Researcher: The target is the toxin component of a PIN-family toxin-antitoxin system: MRIVLDTNAVVSALVWGGTPFKLVQAAVDGDLVLCTSPALLTELREVLTRGHLASRLEQRRSSVEEALLLYGALTIAVSPLSVPRVVPSDAEDDHVIAAAVAAEAVFLVSGDRHLLALGNHQGVRIVTPAEAVRLIAVG

The starting nanobody, numbered sequentially along its chain, is: QVQLVESGGGLVQAEGSLRLSCLVSGDVFTMLLAGWYRQAPGKQREFVARIFLNYRIYYADSVRGRFTISKDNSKKTLYLQMGSLQPEDTAVYYCRLLTVAGYWGQGTQVTVSS

The predicted pose of the binder on its target:
């Protein structure tokens, strides 16, 4: 099954080791396919270069570039044909929805209230990280 | 092109120790996701230990406290220190590396006698 993580979920997984990290480990084991897009990778780079996150990675003998290389290696990039306005209050949410639709993802994983309020969009079910972990039986 | 070569396997008595090495050759810049798996006769390959982004380390429940994964980026080598070995640890041990693509070694046999 293919899934898309919003940027905050990716940051939680790679920097903090939170619940979304279980989804990353499932992808490593071949139990699911993580999908992304060029726009989402650009957003991830921008977020990770914020001083506190970059410093956190450096304290652990890692870097923003290493985290991006790792995530790029774990994911399959899709290129949406368009990015319709779906969430009026947050254009970044439109990019993650476009990626999830283009990937034909089963789940879009997010803690964002705006995305969760959509529930389902063009066959993509929007769920929290905890819901996603439970639904794929990652443990 | 990347190649992984495991070494350090062998025959050891129960409660003994072994250190496995996995030498990475080829055009590899870092070992950002590296790990060990094992396969006992007639069983599926199972996860043993993984290191992630230089610092996040995970172990299978069956080996936690007995095994230690580590790496040396300058030597391009991944290690697995195995202590308190038991007969059920008998398996072929494989290293795995994820860079731009996923790579597996050919395996090294570990046999633990009672």
């Amino acid at each position: 099954m293919r899934i898309v993580l919003d940027t905050n979920a990716v940051v939680s997984a790679l920097v903090w080791g939170g619940t979304p990290f279980k989804l990353v480990q499932a992808a490593v084991d071949g139990d699911l396919v993580l999908c992304t897009s060029p726009a989402l990778l650009t957003e991830l780079r921008e977020v990770l270069t914020r001083g506190h996150l970059a410093s956190r990675l450096e304290q652990r003998r890692s870097s923003v570039e290493e985290a991006l290389l790792l995530y790029g290696a774990l994911t399959i990039a899709v290129s949406p044909l368009s990015v319709p306005r779906v969430v009026p209050s947050d254009a970044e949410d439109d990019h993650v929805i476009a990626a999830a639709v283009a990937a034909e993802a089963v789940f879009l994983v997010s803690g964002d209230r705006h995305l969760l309020a959509l529930g389902n969009h063009q066959g993509v079910r929007i769920v929290t990280p905890a819901e996603a972990v439970r639904l794929i039986a990652v443990g | 092109q990347v190649q992984l070569v495991e070494s350090g396997g062998g025959l050891v008595q129960a409660e003994g120790s072994l250190r496995l090495s996995c030498l990475v050759s080829g055009d590899v810049f870092t070992m950002l996701l590296a790990g060990w798996y094992r396969q006992a006769p007639g069983k599926q390959r199972e996860f043993v230990a993984r290191i992630f982004l230089n610092y996040r380390i995970y172990y299978a429940d069956s080996v936690r406290g007995r095994f230690t994964i580590s790496k040396d980026n300058s030597k391009k080598t991944l290690y697995l220190q195995m202590g308190s070995l038991q007969p059920e640890d008998t398996a072929v041990y494989y290293c795995r590396l994820l860079t731009v693509a996923g790579y597996w070694g050919q395996g090294t046999q570990v046999t633990v006698s009672s």

Where does it sit?

Modeller: On a largely helical surface, with hydrophobic target residues L14, F21, V28 and L70 bordered by Q25, D29, R60 and E66. These structures and binding effects are computed, and none is measured.

Researcher: Round one changes L32P in CDR1, where leucine rests against target E66, L69 and L70. What happens?

Modeller: Predicted binding is reduced, and the baseline stays. No reliable pose emerges; proline may offer less contact or constrain the loop awkwardly.

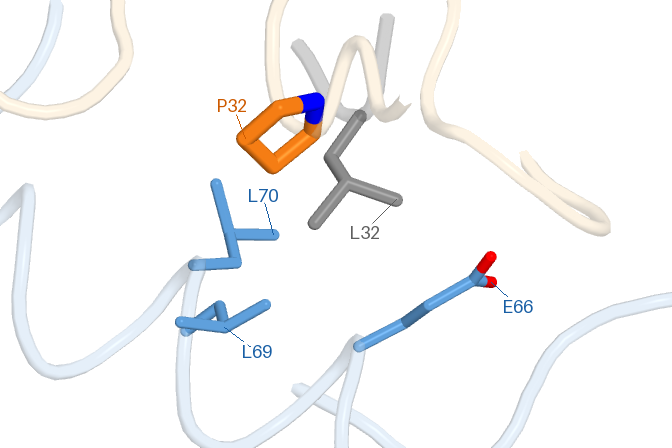
L32P beside target E66, L69 and L70, with the old side chain gray, the new one orange and target residues blue. These views use one predicted model apiece and draw its polar contacts as dashes; some don't hold up in repeat predictions, and the text doesn't count them.

Researcher: And R56M in CDR2, where arginine only grazes target W16, G17 and F21?

Modeller: It is predicted to be strongly advantageous and becomes the baseline. Methionine settles against target L14, G17 and F21, which probably suit an uncharged, hydrophobic chain. The gain comes despite lost hydrogen bonds from binder Y37 to target D29 and binder N54 to target E66.

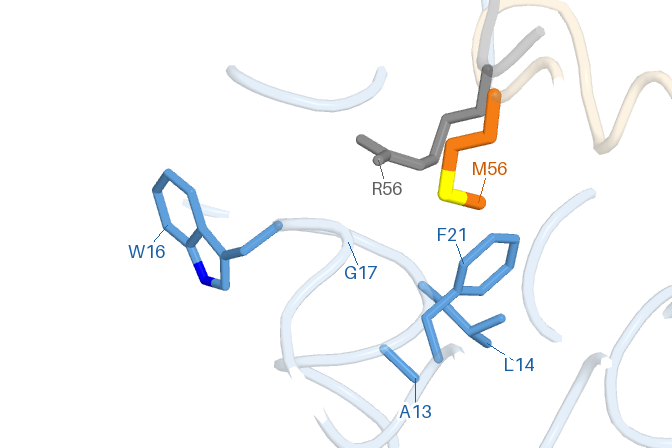
R56M near target L14, W16, G17 and F21.

Researcher: What about L32P on this baseline, with leucine still against target E66, L69 and L70?

Modeller: Here it is predicted to be neutral and is not kept. Proline touches the same residues, while binder T30 gains a hydrogen bond and K71 a salt bridge to target E66. The firmer anchor at 56 may make it easier to accommodate.

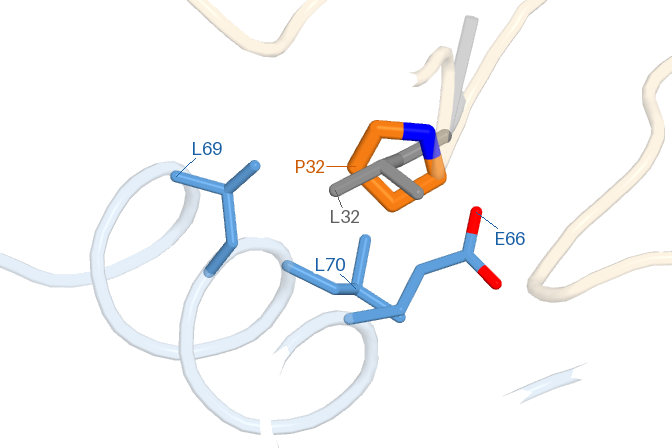
L32P beside target E66, L69 and L70.

Researcher: Next come L32F, N54W and M56H. L32 lies on target E66, L69 and L70, N54 hydrogen-bonds to the target R61 backbone, and M56 covers target L14, G17 and F21.

Modeller: Predicted binding is sharply reduced, with no dependable pose. Bulkier rings or a more polar residue at 56 could be responsible, but their effects cannot be separated.

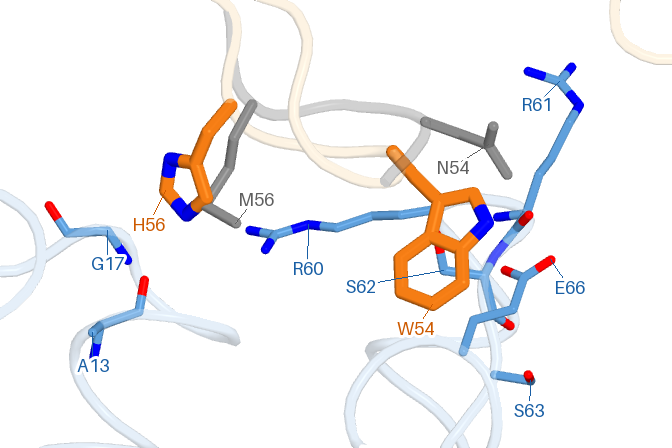
N54W and M56H near target G17, R60, R61 and E66.

Researcher: How about L32F, L33F, R50K and Y55D? Both leucines touch target L70, R50 forms a salt bridge with target D29, and Y55 bonds to the target L14 backbone and lies against target L57 and R60.

Modeller: The set is predicted to be severely damaging and cannot be placed reliably. Phenylalanines may crowd the helix, and aspartate gives up tyrosine's broad packing surface.

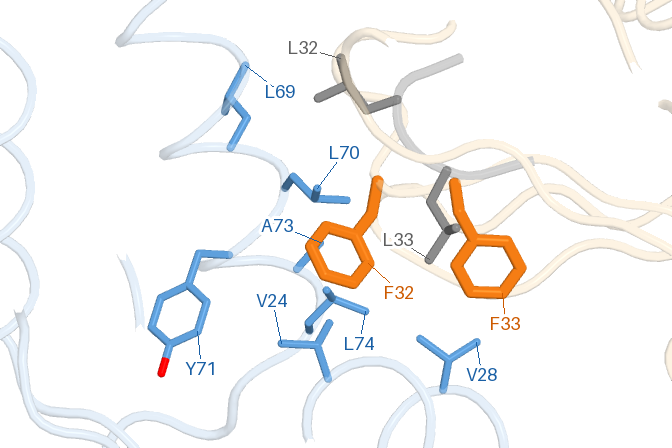
L32F and L33F near target V28, L69, L70 and L74.

Researcher: Round six combines Y55F, Y58F and T99S. Y55 has those same contacts, Y58 meets target Q25, and T99 in CDR3 meets target A73.

Modeller: Predicted binding is essentially unchanged, so the baseline stands. F55 loses the hydrogen bond but lies against target L57, R60 and S62. F58 adds target F21, and S99 only brushes target A73. Tyrosine's hydroxyl at 55 looks dispensable, although other gains could mask a cost.

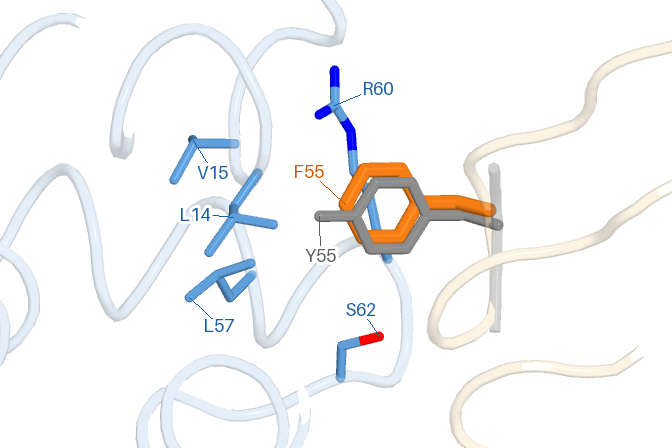
Y55F near target L14, L57, R60 and S62.

Researcher: And L32F, R50P, Y55S and Y58E? The original residues contact target L70, D29, R60 and Q25, respectively, among others.

Modeller: They are predicted to be highly deleterious, leaving no trustworthy pose. Proline cannot form the salt bridge and may distort the strand, while serine removes a ring. No single change can be blamed.

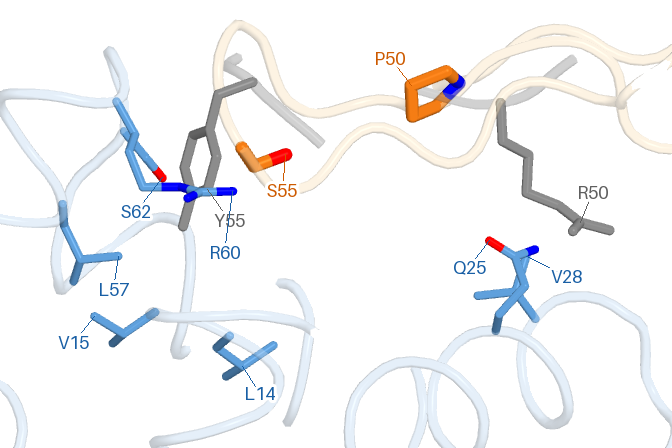
Y55S and R50P near target L14, Q25, V28 and R60.

Researcher: Then L33K, L53I and N54F. L33 touches target V28, L70 and L74, L53 touches target E66 and L70, and N54 bonds to the target R61 backbone.

Modeller: Predicted binding is greatly reduced, and the pose is uncertain. Plausibly, lysine's charge is unwelcome on that hydrophobic patch, and phenylalanine cannot replace asparagine's side-chain hydrogen bonding.

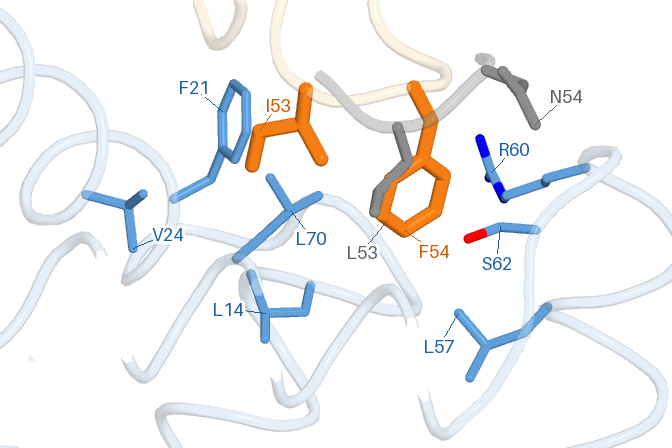
N54F and L53I near target L14, R60, S62 and L70.

Researcher: What of M56F, L98I and G102D? M56 covers target L14, G17 and F21, L98 meets target V28, and G102 has no consistent contact.

Modeller: Together they are predicted to be beneficial and become the baseline. F56 spreads across target V15, W16, G17 and F21, I98 skims target A73 and L74, and D102 makes no lasting contact. Binder R96 also regains a hydrogen bond to the target V28 backbone. Aromatic packing at 56 is a plausible contributor, though this round does not isolate it.

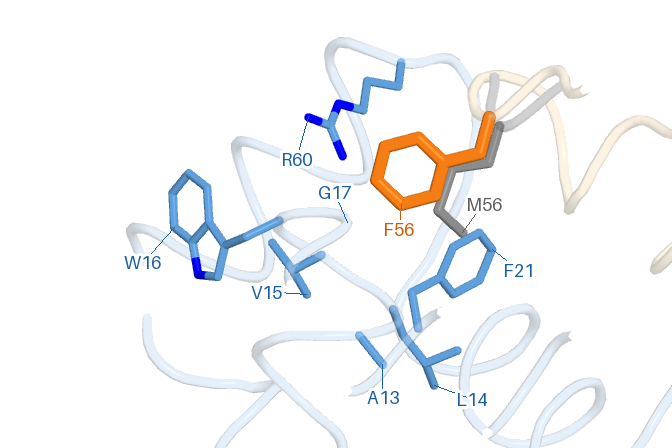
M56F near target V15, W16, G17 and F21.

Researcher: Round ten brings L32P, F52I, Y58F and T99S. L32 rests on target E66, L69 and L70, F52 on target F21, Q25 and V28, and Y58 on target Q25. T99 grazes target A73.

Modeller: Predicted binding is improved, and all four are carried forward. P32 retains target E66 and L70, I52 and F58 both meet target F21 and Q25, and S99 remains marginal. Binder L53 regains target L14. The other three changes have each appeared in neutral rounds, which makes F52I a candidate, perhaps by letting CDR2 settle, but the combination may be what matters.

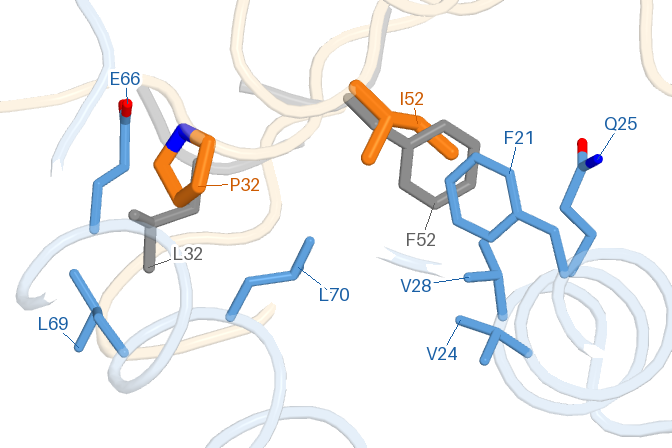
F52I and L32P near target F21, Q25, E66 and L70.

Researcher: And F56Q, where the ring lies across target L14, W16, G17 and F21?

Modeller: That is predicted to be damaging and is dropped. Glutamine keeps target F21 and hydrogen-bonds to the target L14 backbone, which apparently does not repay the lost hydrophobic coverage.

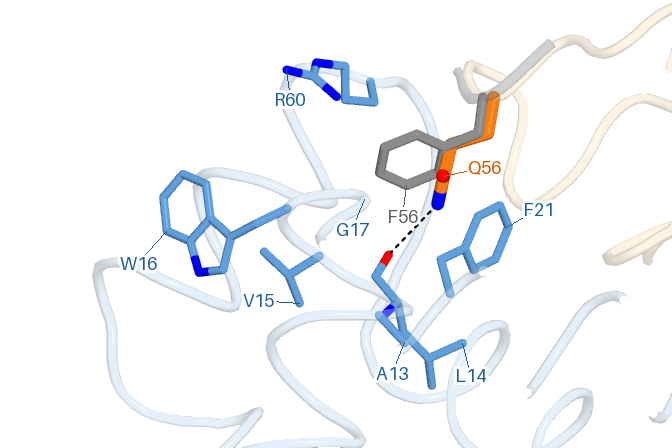
F56Q near target L14, W16, G17 and F21.

Researcher: Next are L53Y, F56G, F58T and S99N. L53 nestles among target L14, E66, A67 and L70, both phenylalanines touch target F21, and S99 skims target L69 and A73.

Modeller: Predicted binding is heavily reduced, without a credible pose. Removing both rings probably uncovers the patch around target F21, and tyrosine may be too large at 53.

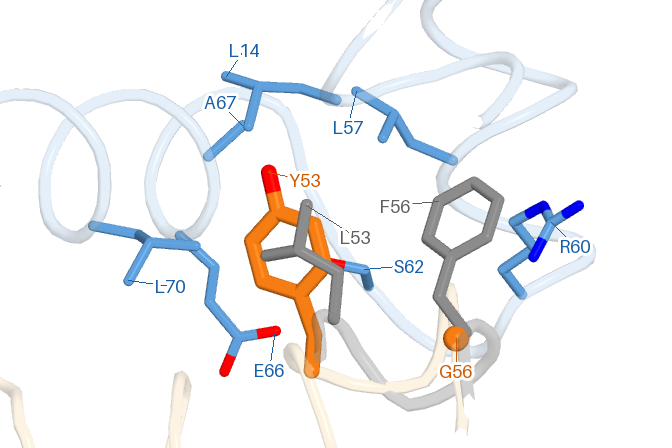
L53Y and F56G near target L14, E66, A67 and L70.

Researcher: What does F58E do, given the ring's contact with target F21 and Q25?

Modeller: It is predicted to be tolerated, without displacing the baseline. Glutamate keeps both contacts and hydrogen-bonds to target Q25, while binder R50 loses its own bond to that residue. The exchange may even out.

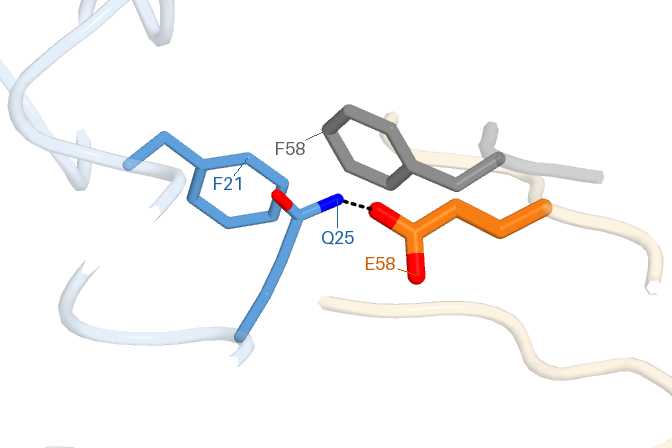
F58E beside target F21 and Q25.

Researcher: And S99N, where serine lightly touches target L69 and A73?

Modeller: Predicted binding is about unchanged, and serine stays. Asparagine makes the same glancing contact, suggesting a peripheral position.

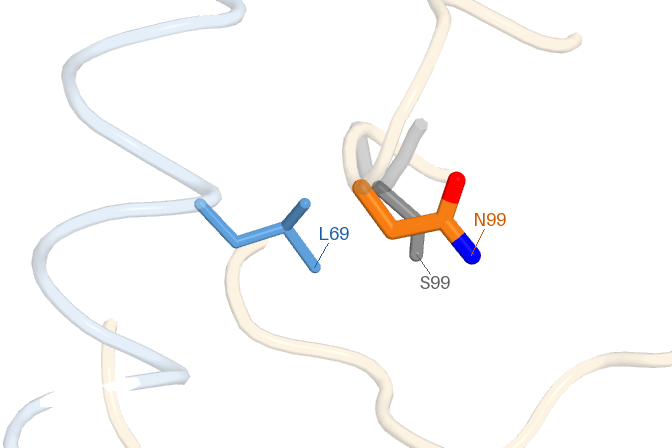
S99N beside target L69.

Researcher: How about L33Y, L53I, F56L and F58Y? L33 meets target V28 and L70, L53 sits among target L14, E66, A67 and L70, F56 spans target L14, W16, G17 and F21, and F58 meets target F21 and Q25.

Modeller: The combination is predicted to be deleterious and is set aside. Y33 loses target L70, I53 loses target A67, L56 loses target W16 and G17, and Y58 loses target Q25. New hydrogen bonds to target S62 and E66 seemingly fail to offset the thinner packing.

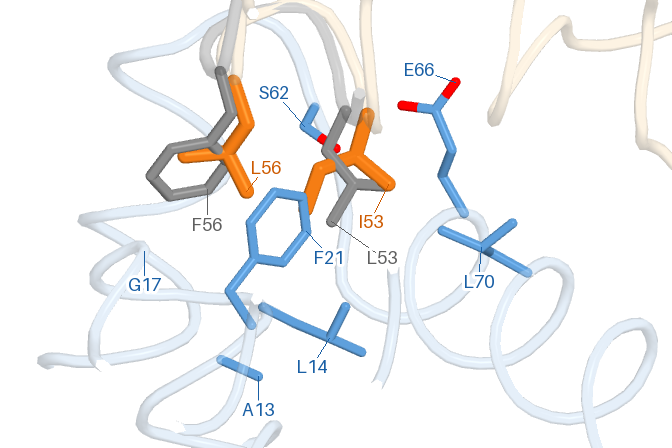
L53I and F56L near target L14, G17, F21 and L70.

Researcher: Which design comes out best?

Modeller: The round-ten baseline, with a confidently modelled interface and predicted binding greatly improved over the start. It carries L32P, F52I, R56F, Y58F, L98I, T99S and G102D: QVQLVESGGGLVQAEGSLRLSCLVSGDVFTMPLAGWYRQAPGKQREFVARIILNYFIFYADSVRGRFTISKDNSKKTLYLQMGSLQPEDTAVYYCRLISVADYWGQGTQVTVSS

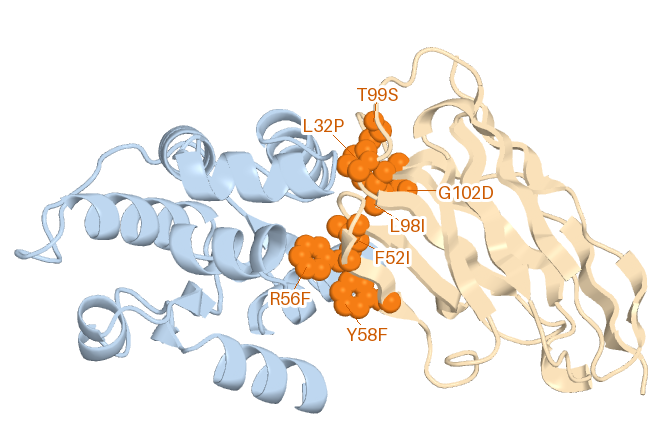
The final complex, with the target pale blue, the binder pale orange and side chains that differ from the start as orange spheres.

Researcher: What does this target want from a binder?

Modeller: The predictions favor hydrophobic packing led by CDR2. The clearest need is a large nonpolar side chain at binder position 56, over target L14, W16, G17 and F21, with phenylalanine in the best design. Aliphatic residues at binder 33, 52 and 53 cover target V28, F21 and L70, and a ring at 55 lies against target R60. Around them, binder R50 pairs with target D29, while binder N54 and R96 hydrogen-bond to the target backbone. Binder positions 58 and 99 accept some variety, and proline at 32 depends on context.

The predictions argue against arginine, glutamine or probably a tiny residue at 56. They also discourage added bulk at 32, 33, 53 or 54, charge at 33, and losing R50 or the ring at 55, though those warnings rest only on combined changes.